The target was a probable extracytoplasmic function alternative sigma factor from Lentisphaera.

Target sequence: MEHYTRQTLLQKIKDTHSEDSWNEFVKIYRPYIYHVIRSFGVKHDEIEDYVQNTLLVCWKKLPEFNYEPQKGCFRYWLCRVAKSMVCNHGRKFRRRAELDKKIEIPTMLSPEIEEISDREWIDFITKMAWGNIKTNLSENARLSFEALMEGESLDSISERLSIPRNTISVNKKRITQKMLKEIQQLKRELG

Starting minibinder sequence: NEKKFYDRFGFDFALMLAFEELIKLLEGGKLSPSEKKRLYRIVKRLKKKGKKSPNISKKSKKRVDDLEKAIDNEDLEELEDLYDFYFDDDDDD

This is the structural model for those sequences.
Amino acid sequence: MEHYTRQTLLQKIKDTHSEDSWNEFVKIYRPYIYHVIRSFGVKHDEIEDYVQNTLLVCWKKLPEFNYEPQKGCFRYWLCRVAKSMVCNHGRKFRRRAELDKKIEIPTMLSPEIEEISDREWIDFITKMAWGNIKTNLSENARLSFEALMEGESLDSISERLSIPRNTISVNKKRITQKMLKEIQQLKRELG
Amino acid sequence: NEKKFYDRFGFDFALMLAFEELIKLLEGGKLSPSEKKRLYRIVKRLKKKGKKSPNISKKSKKRVDDLEKAIDNEDLEELEDLYDFYFDDDDDD
């Protein structure tokens, strides 16, 4: 039994402050940040600006927050940073001077932040897990699973793909188990 | 289509994960008030999504109701039986 927080990526960013570690952070967390910002109801054509501002604040503040003691606190912190950027709606940070002003990230976890963060987090992790899993599946296993999730009947899939019904069912169970395992791992590592 | 896939896919996995989390928490004893509140929040979200999305099956919606009851009852053995019945019905291998 392991009693630790998964902060290895965050620690890499603090320790190396490298472009590679930052690029990895952006690759992983940008989709979550994007959807969190979208959930705050901003205009579609403004989302990218808020994402960029949120990422800039993350770059500046992450070394200060690498001491988070609890699993899941990081996703709430990200959501609070995003909320701060949205609350400055209509203002463009002209220069570093506006970002150098004390950007106060709320310390209290509001019900809004908790609900949006948790909702967007599980969707984000599930999509990432599928991306990680599907590359290792045979084409027929992937296609039959996708068709099942889109609501196609076993009989239709079996005829269309020339796969026995039992094989489709076995693959569904196996893929489901792989997905659950991957999701749990990602929650531990990223969250 | 891709949206249809992720709607159903995301719902079913979020539900399975909530069952697994409840099982794990009950292995550690009674639920804390904060744990119970968080689990009920998940149930509310799943119920709302189930009402809005026609792609989500009746069976999956019933499982949300069963999860809610399981949070109320805090009966680990009953919960494990329910999970096996809904999510792991092929156990001879």

All structures and outcomes below are computational predictions of the interface, not laboratory measurements.

Binder edit S53N underperformed the starting design in silico, leaving the start as the baseline. Neither serine nor asparagine at this loop position kept contact with the target, so the contacts did not explain the loss.

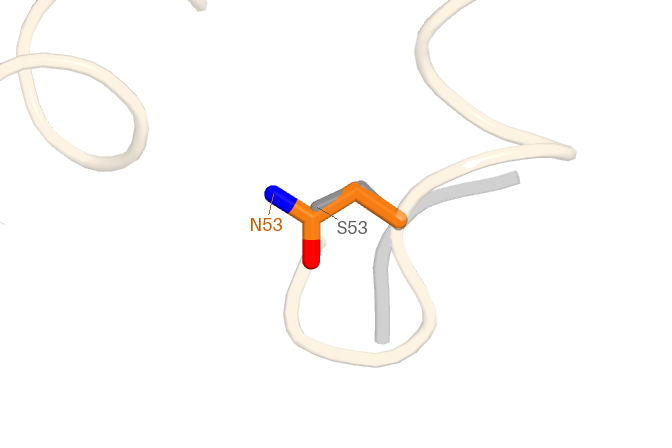
S53N, with the old side chain (gray) overlaid on the new (orange); target residues, blue in other close-ups, are too distant to appear. Throughout, dashed lines are the polar contacts of just the one model drawn; the description keeps to bonds found in a majority of the models.

L17A, in helix 1, produced a large predicted loss and was discarded. The leucine had rested against target I122, L180 and I183, whereas the alanine design could not be placed reliably. In this background, the binder may have depended on that hydrophobic packing.

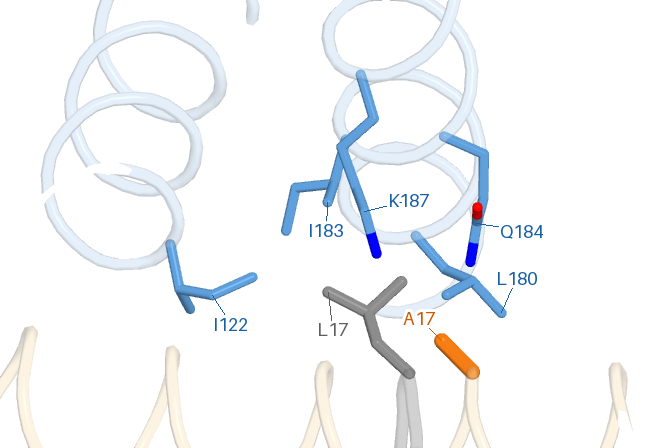
L17A beside target I122, L180 and I183.

The predicted effect of N1S+R41K was negative. Binder residue 1 only grazed target E150 in either form. In helix 2, R41 had formed salt bridges with target E114 and E115, but lysine held no lasting contact despite its equal charge. Arginine's broader charged group may suit this acidic patch better, although the edit was not isolated.

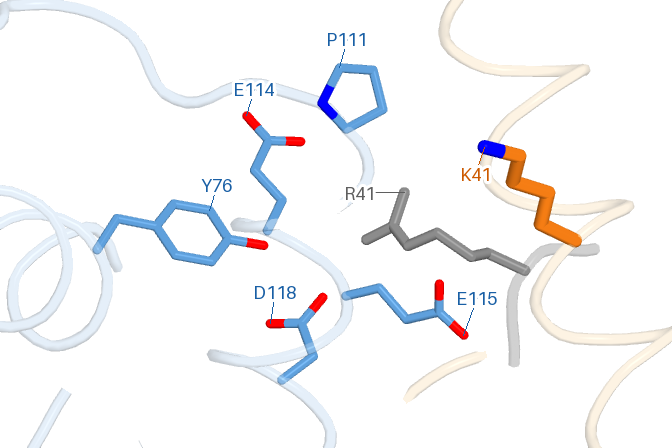
R41K near target E114, E115 and D118.

N1S+F9M+L17A was predicted to bind better and became the baseline. The backbone of binder S1 hydrogen-bonded to target E150. In helix 1, M9 kept phenylalanine's contacts with target T126 and W130 but gave up F145, M149 and M179, while A17 only brushed target L180. The binder shifted, bringing its R8 against target E150 and its D12 against target M149. No single edit could be credited, but the altered pose may explain why L17A was now tolerated.

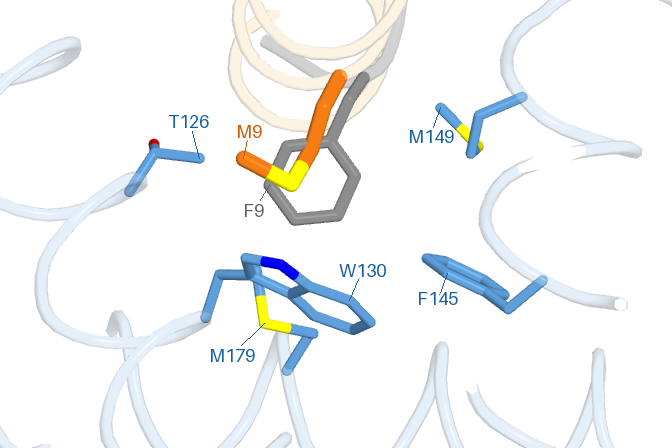
F9M among target T126, W130, F145, M149 and M179.

With M9F+M16L, the design was far less likely to bind, by the model. Binder M9 had contacted target T126 and W130, and binder M16 had contacted target T176 and L180; the new design had no dependable pose. Flexible methionines may have fitted the shifted interface better than a rigid ring or a branched side chain.

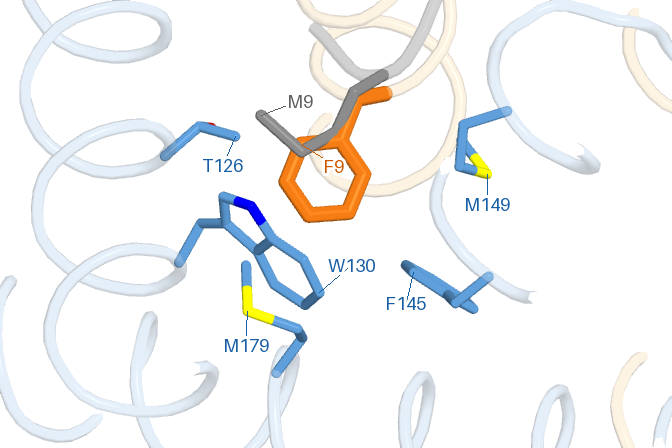
M9F with target T126, W130, F145, M149 and M179.

G10L+E20Q gave a predicted gain and was carried forward. In helix 1, G10 had scarcely reached target T126, whereas leucine lay against target D123, T126 and K127. Binder Q20 stayed against target L180 but lacked the hydrogen bond to Q184 in this model. Binder R8 gained a hydrogen bond to the backbone of target M149, and binder F13 replaced M9 against target T126. Leucine plausibly helped by covering the nonpolar parts of polar side chains, though the edits were not separated.

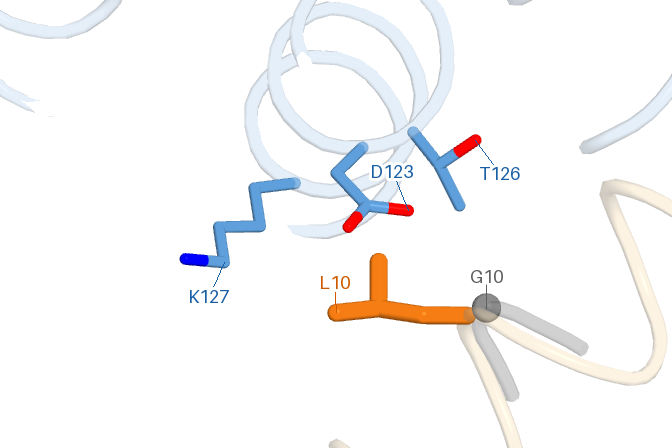
G10L beside target D123, T126 and K127.

R41Y+R45A, in helix 2, was predicted to bind worse. In the baseline, R41 had paired with target E114 and D118, and R45 with target E115. The tyrosine instead leaned on target P111 and E115, and the alanine kept only the packing against target R119. Neutral contacts apparently did not make up for the salt bridges.

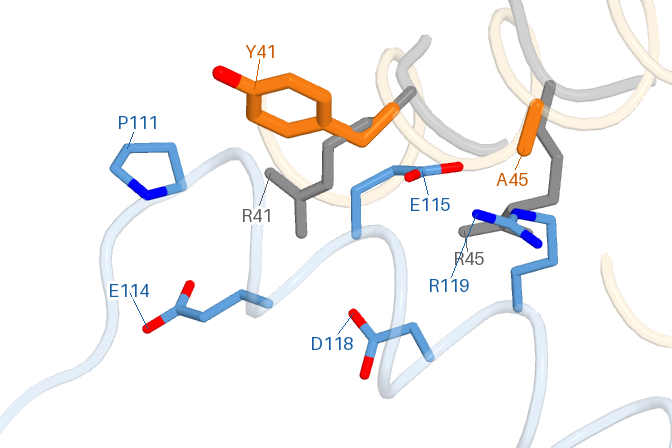
R41Y+R45A facing target P111, E114, E115, D118 and R119.

F87L, in helix 4, outperformed the baseline in silico and was kept. The phenylalanine had made no persistent contact, while leucine lightly touched target K172, K173, T176, Q177 and L180. Binder D89 also gained a backbone hydrogen bond to target K172. The smaller side chain may have let this end of the binder settle closer to the target helix.

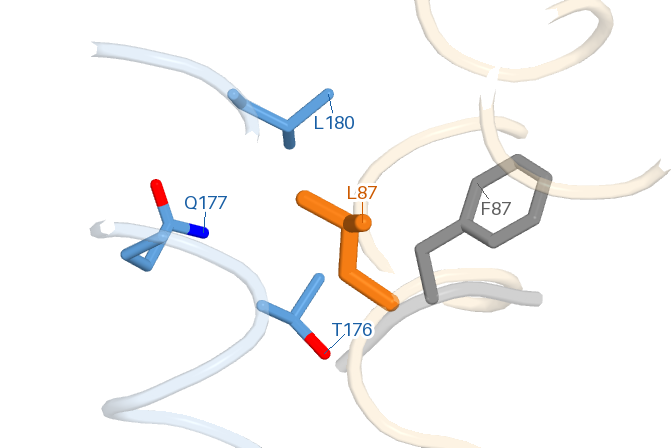
F87L near target T176, Q177 and L180.

D90E left predicted binding essentially unchanged and was not adopted. Both acids at this loop position hydrogen-bonded to target S169. The longer glutamate reached target L154 but lost the salt bridge to K172, possibly an even trade.

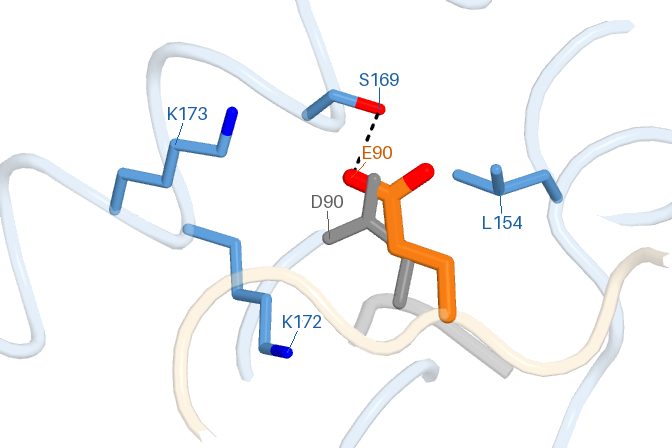
D90E among target L154, S169, K172 and K173.

F13Q+D88N brought a large predicted loss. In helix 1, F13 had occupied a mostly hydrophobic surface formed by target T126, F145, T176, M179, L180 and I183; glutamine no longer reached F145 or T176. Binder A14 and M16 also lost their packing against target I122 and T176, respectively, and binder R8 lost its hydrogen bond to target M149. In helix 4, N88 hydrogen-bonded to target K173, which the aspartate had only skimmed. Replacing an aromatic ring with a polar amide on a nonpolar surface was the likelier cause, though it was not tested alone.

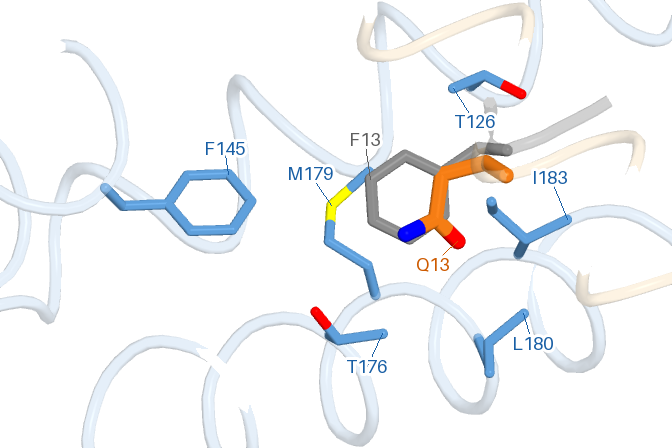
F13Q with target T126, F145, T176, M179, L180 and I183.

For F5R+R41N+R45E, the predicted effect was negative. In helix 1, R5 formed a salt bridge with target E150 but lost phenylalanine's aromatic partners, target W130 and F145. Binder N41 exchanged a salt bridge with target E114 for a hydrogen bond to E115. Binder E45 paired with target R119 but put a negative charge beside E115, the arginine's former partner. The contacts of binder S1 with target E150 and binder D12 with target M149 also disappeared. Lost packing and charge repulsion could both have contributed.

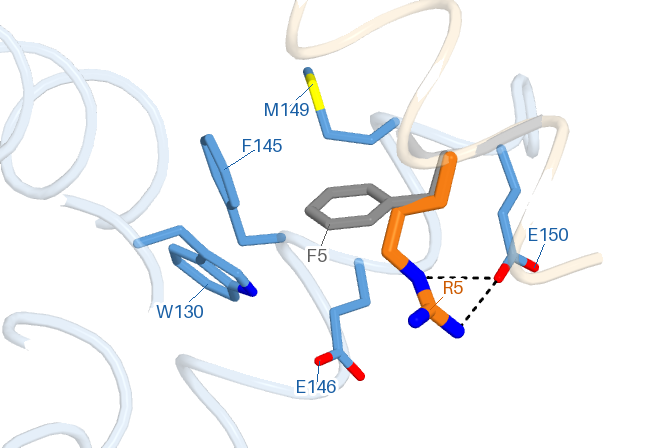
F5R beside target W130, F145, E146, M149 and E150.

K49R+D90I was about neutral in silico, so the baseline stood. In helix 2, arginine preserved lysine's salt bridge with target D123. Binder I90 gave up polar contacts with target S169 and K172 for packing against L154. Binder L87 gained a backbone hydrogen bond to target K172 and binder D92 met target S153, which may have compensated.

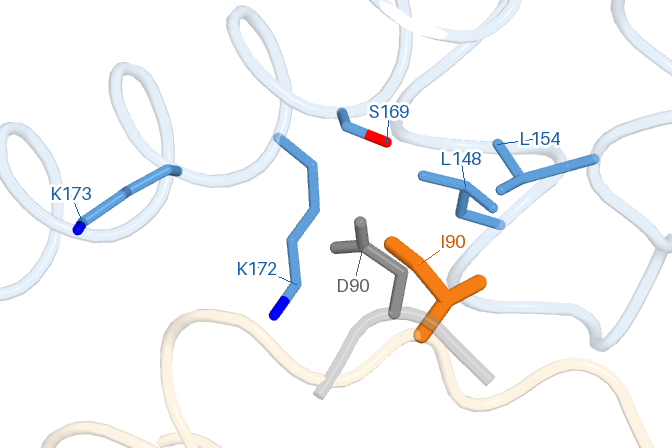
D90I near target L148, L154, S169, K172 and K173.

The reversion Q20E made no appreciable predicted difference, and glutamine was retained. Both side chains lay against target L180, but this time only glutamine hydrogen-bonded to target Q184. That bond thus seemed dispensable, which pointed to G10L as the likelier source of the earlier gain.

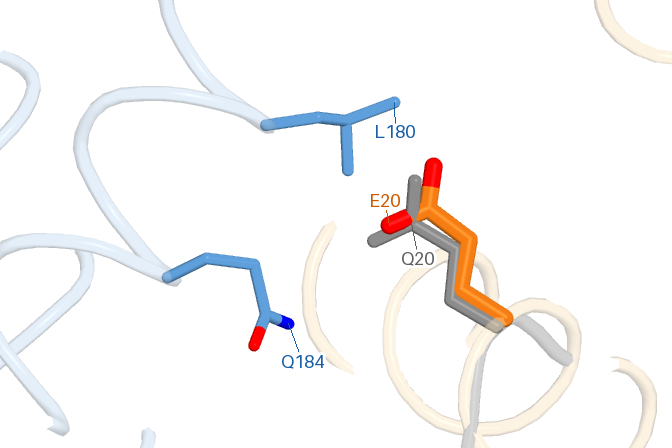
Q20E beside target L180 and Q184.

M9F+L10G+E77D was predicted to bind far worse. Binder F9 regained target F145, M149 and M179, but glycine lost leucine's contacts with target D123, T126 and K127. The salt bridge from binder K49 to target D123 also vanished, as did the packing of binder D12 against target M149. Position 77, in helix 4, made no stable contact in either form. Broader contact at position 9 thus did not rescue the design, and losing L10 was a plausible contributor.

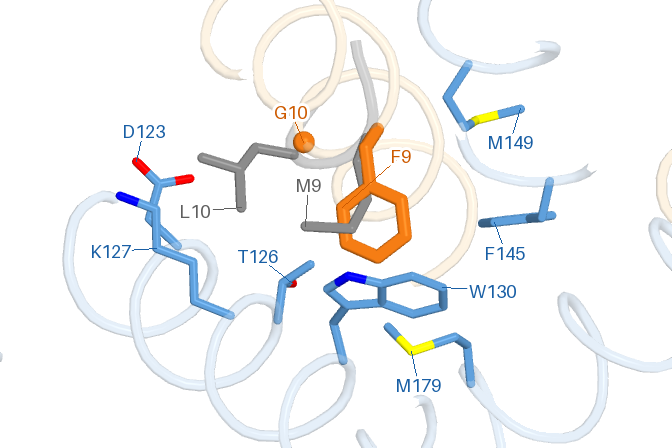
M9F+L10G with target D123, T126, K127, W130, F145, M149 and M179.

L10A+K49E+Y83I underperformed by a wide margin in silico. Binder A10 still met target D123 and T126 but fell short of K127. The charge reversal at binder position 49 replaced the salt bridge to target D123 with packing against R119, and binder I83 lost tyrosine's faint contact with target L180. Binder Y6 and M9 gained packing, but F13 and A14 lost some, and R45 no longer paired with target E115. The shorter side chain at position 10 and the lost salt bridges were likely causes, but could not be separated.

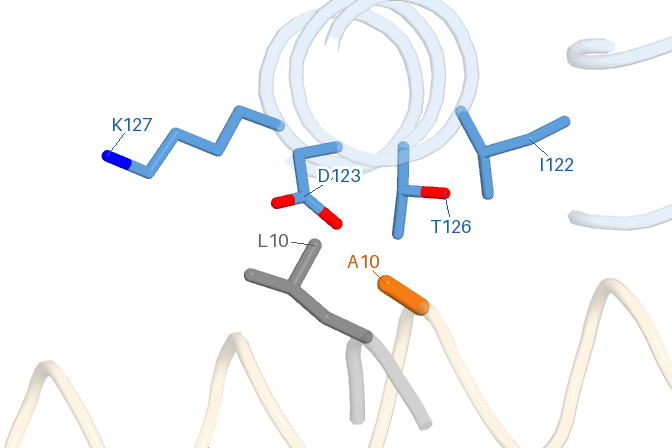
L10A near target I122, D123, T126 and K127.

The best design overall carried N1S+F9M+G10L+L17A+E20Q+F87L. It was predicted to bind far better than the start, with a confidently modelled interface.

Final sequence: SEKKFYDRMLFDFALMAAFQELIKLLEGGKLSPSEKKRLYRIVKRLKKKGKKSPNISKKSKKRVDDLEKAIDNEDLEELEDLYDFYLDDDDDD

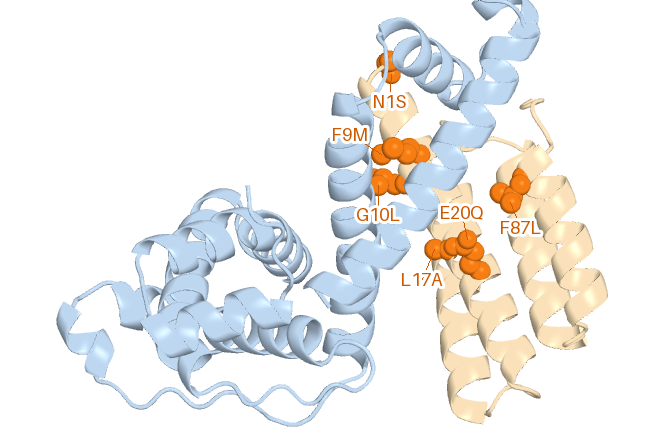
The final complex, with the target in pale blue, the binder in pale orange and side chains that differ from the start as orange spheres.

Overall, the predictions favored a hydrophobic face on binder helix 1: aromatic F5 against target W130 and F145, leucine at position 10 against target D123, T126 and K127, and aromatic F13 against target F145, M179, L180 and I183. Flexible methionines at binder positions 9 and 16 completed that face. On helix 2, they favored positive charge, with arginines at 41 and 45 facing target E114 and E115, and lysine or arginine at 49 facing target D123. Leucine was preferred to phenylalanine at binder position 87, while positions 20 and 90 tolerated the substitutions tried.

The predictions disfavored designs with polar or charged residues at binder positions 5 or 13, a small residue at 10, or neutral or acidic replacements for those helix 2 charges, although this evidence came from combined edits. Alanine at 17 was tolerated alongside M9, but every design pairing it with F9 was predicted to bind far worse.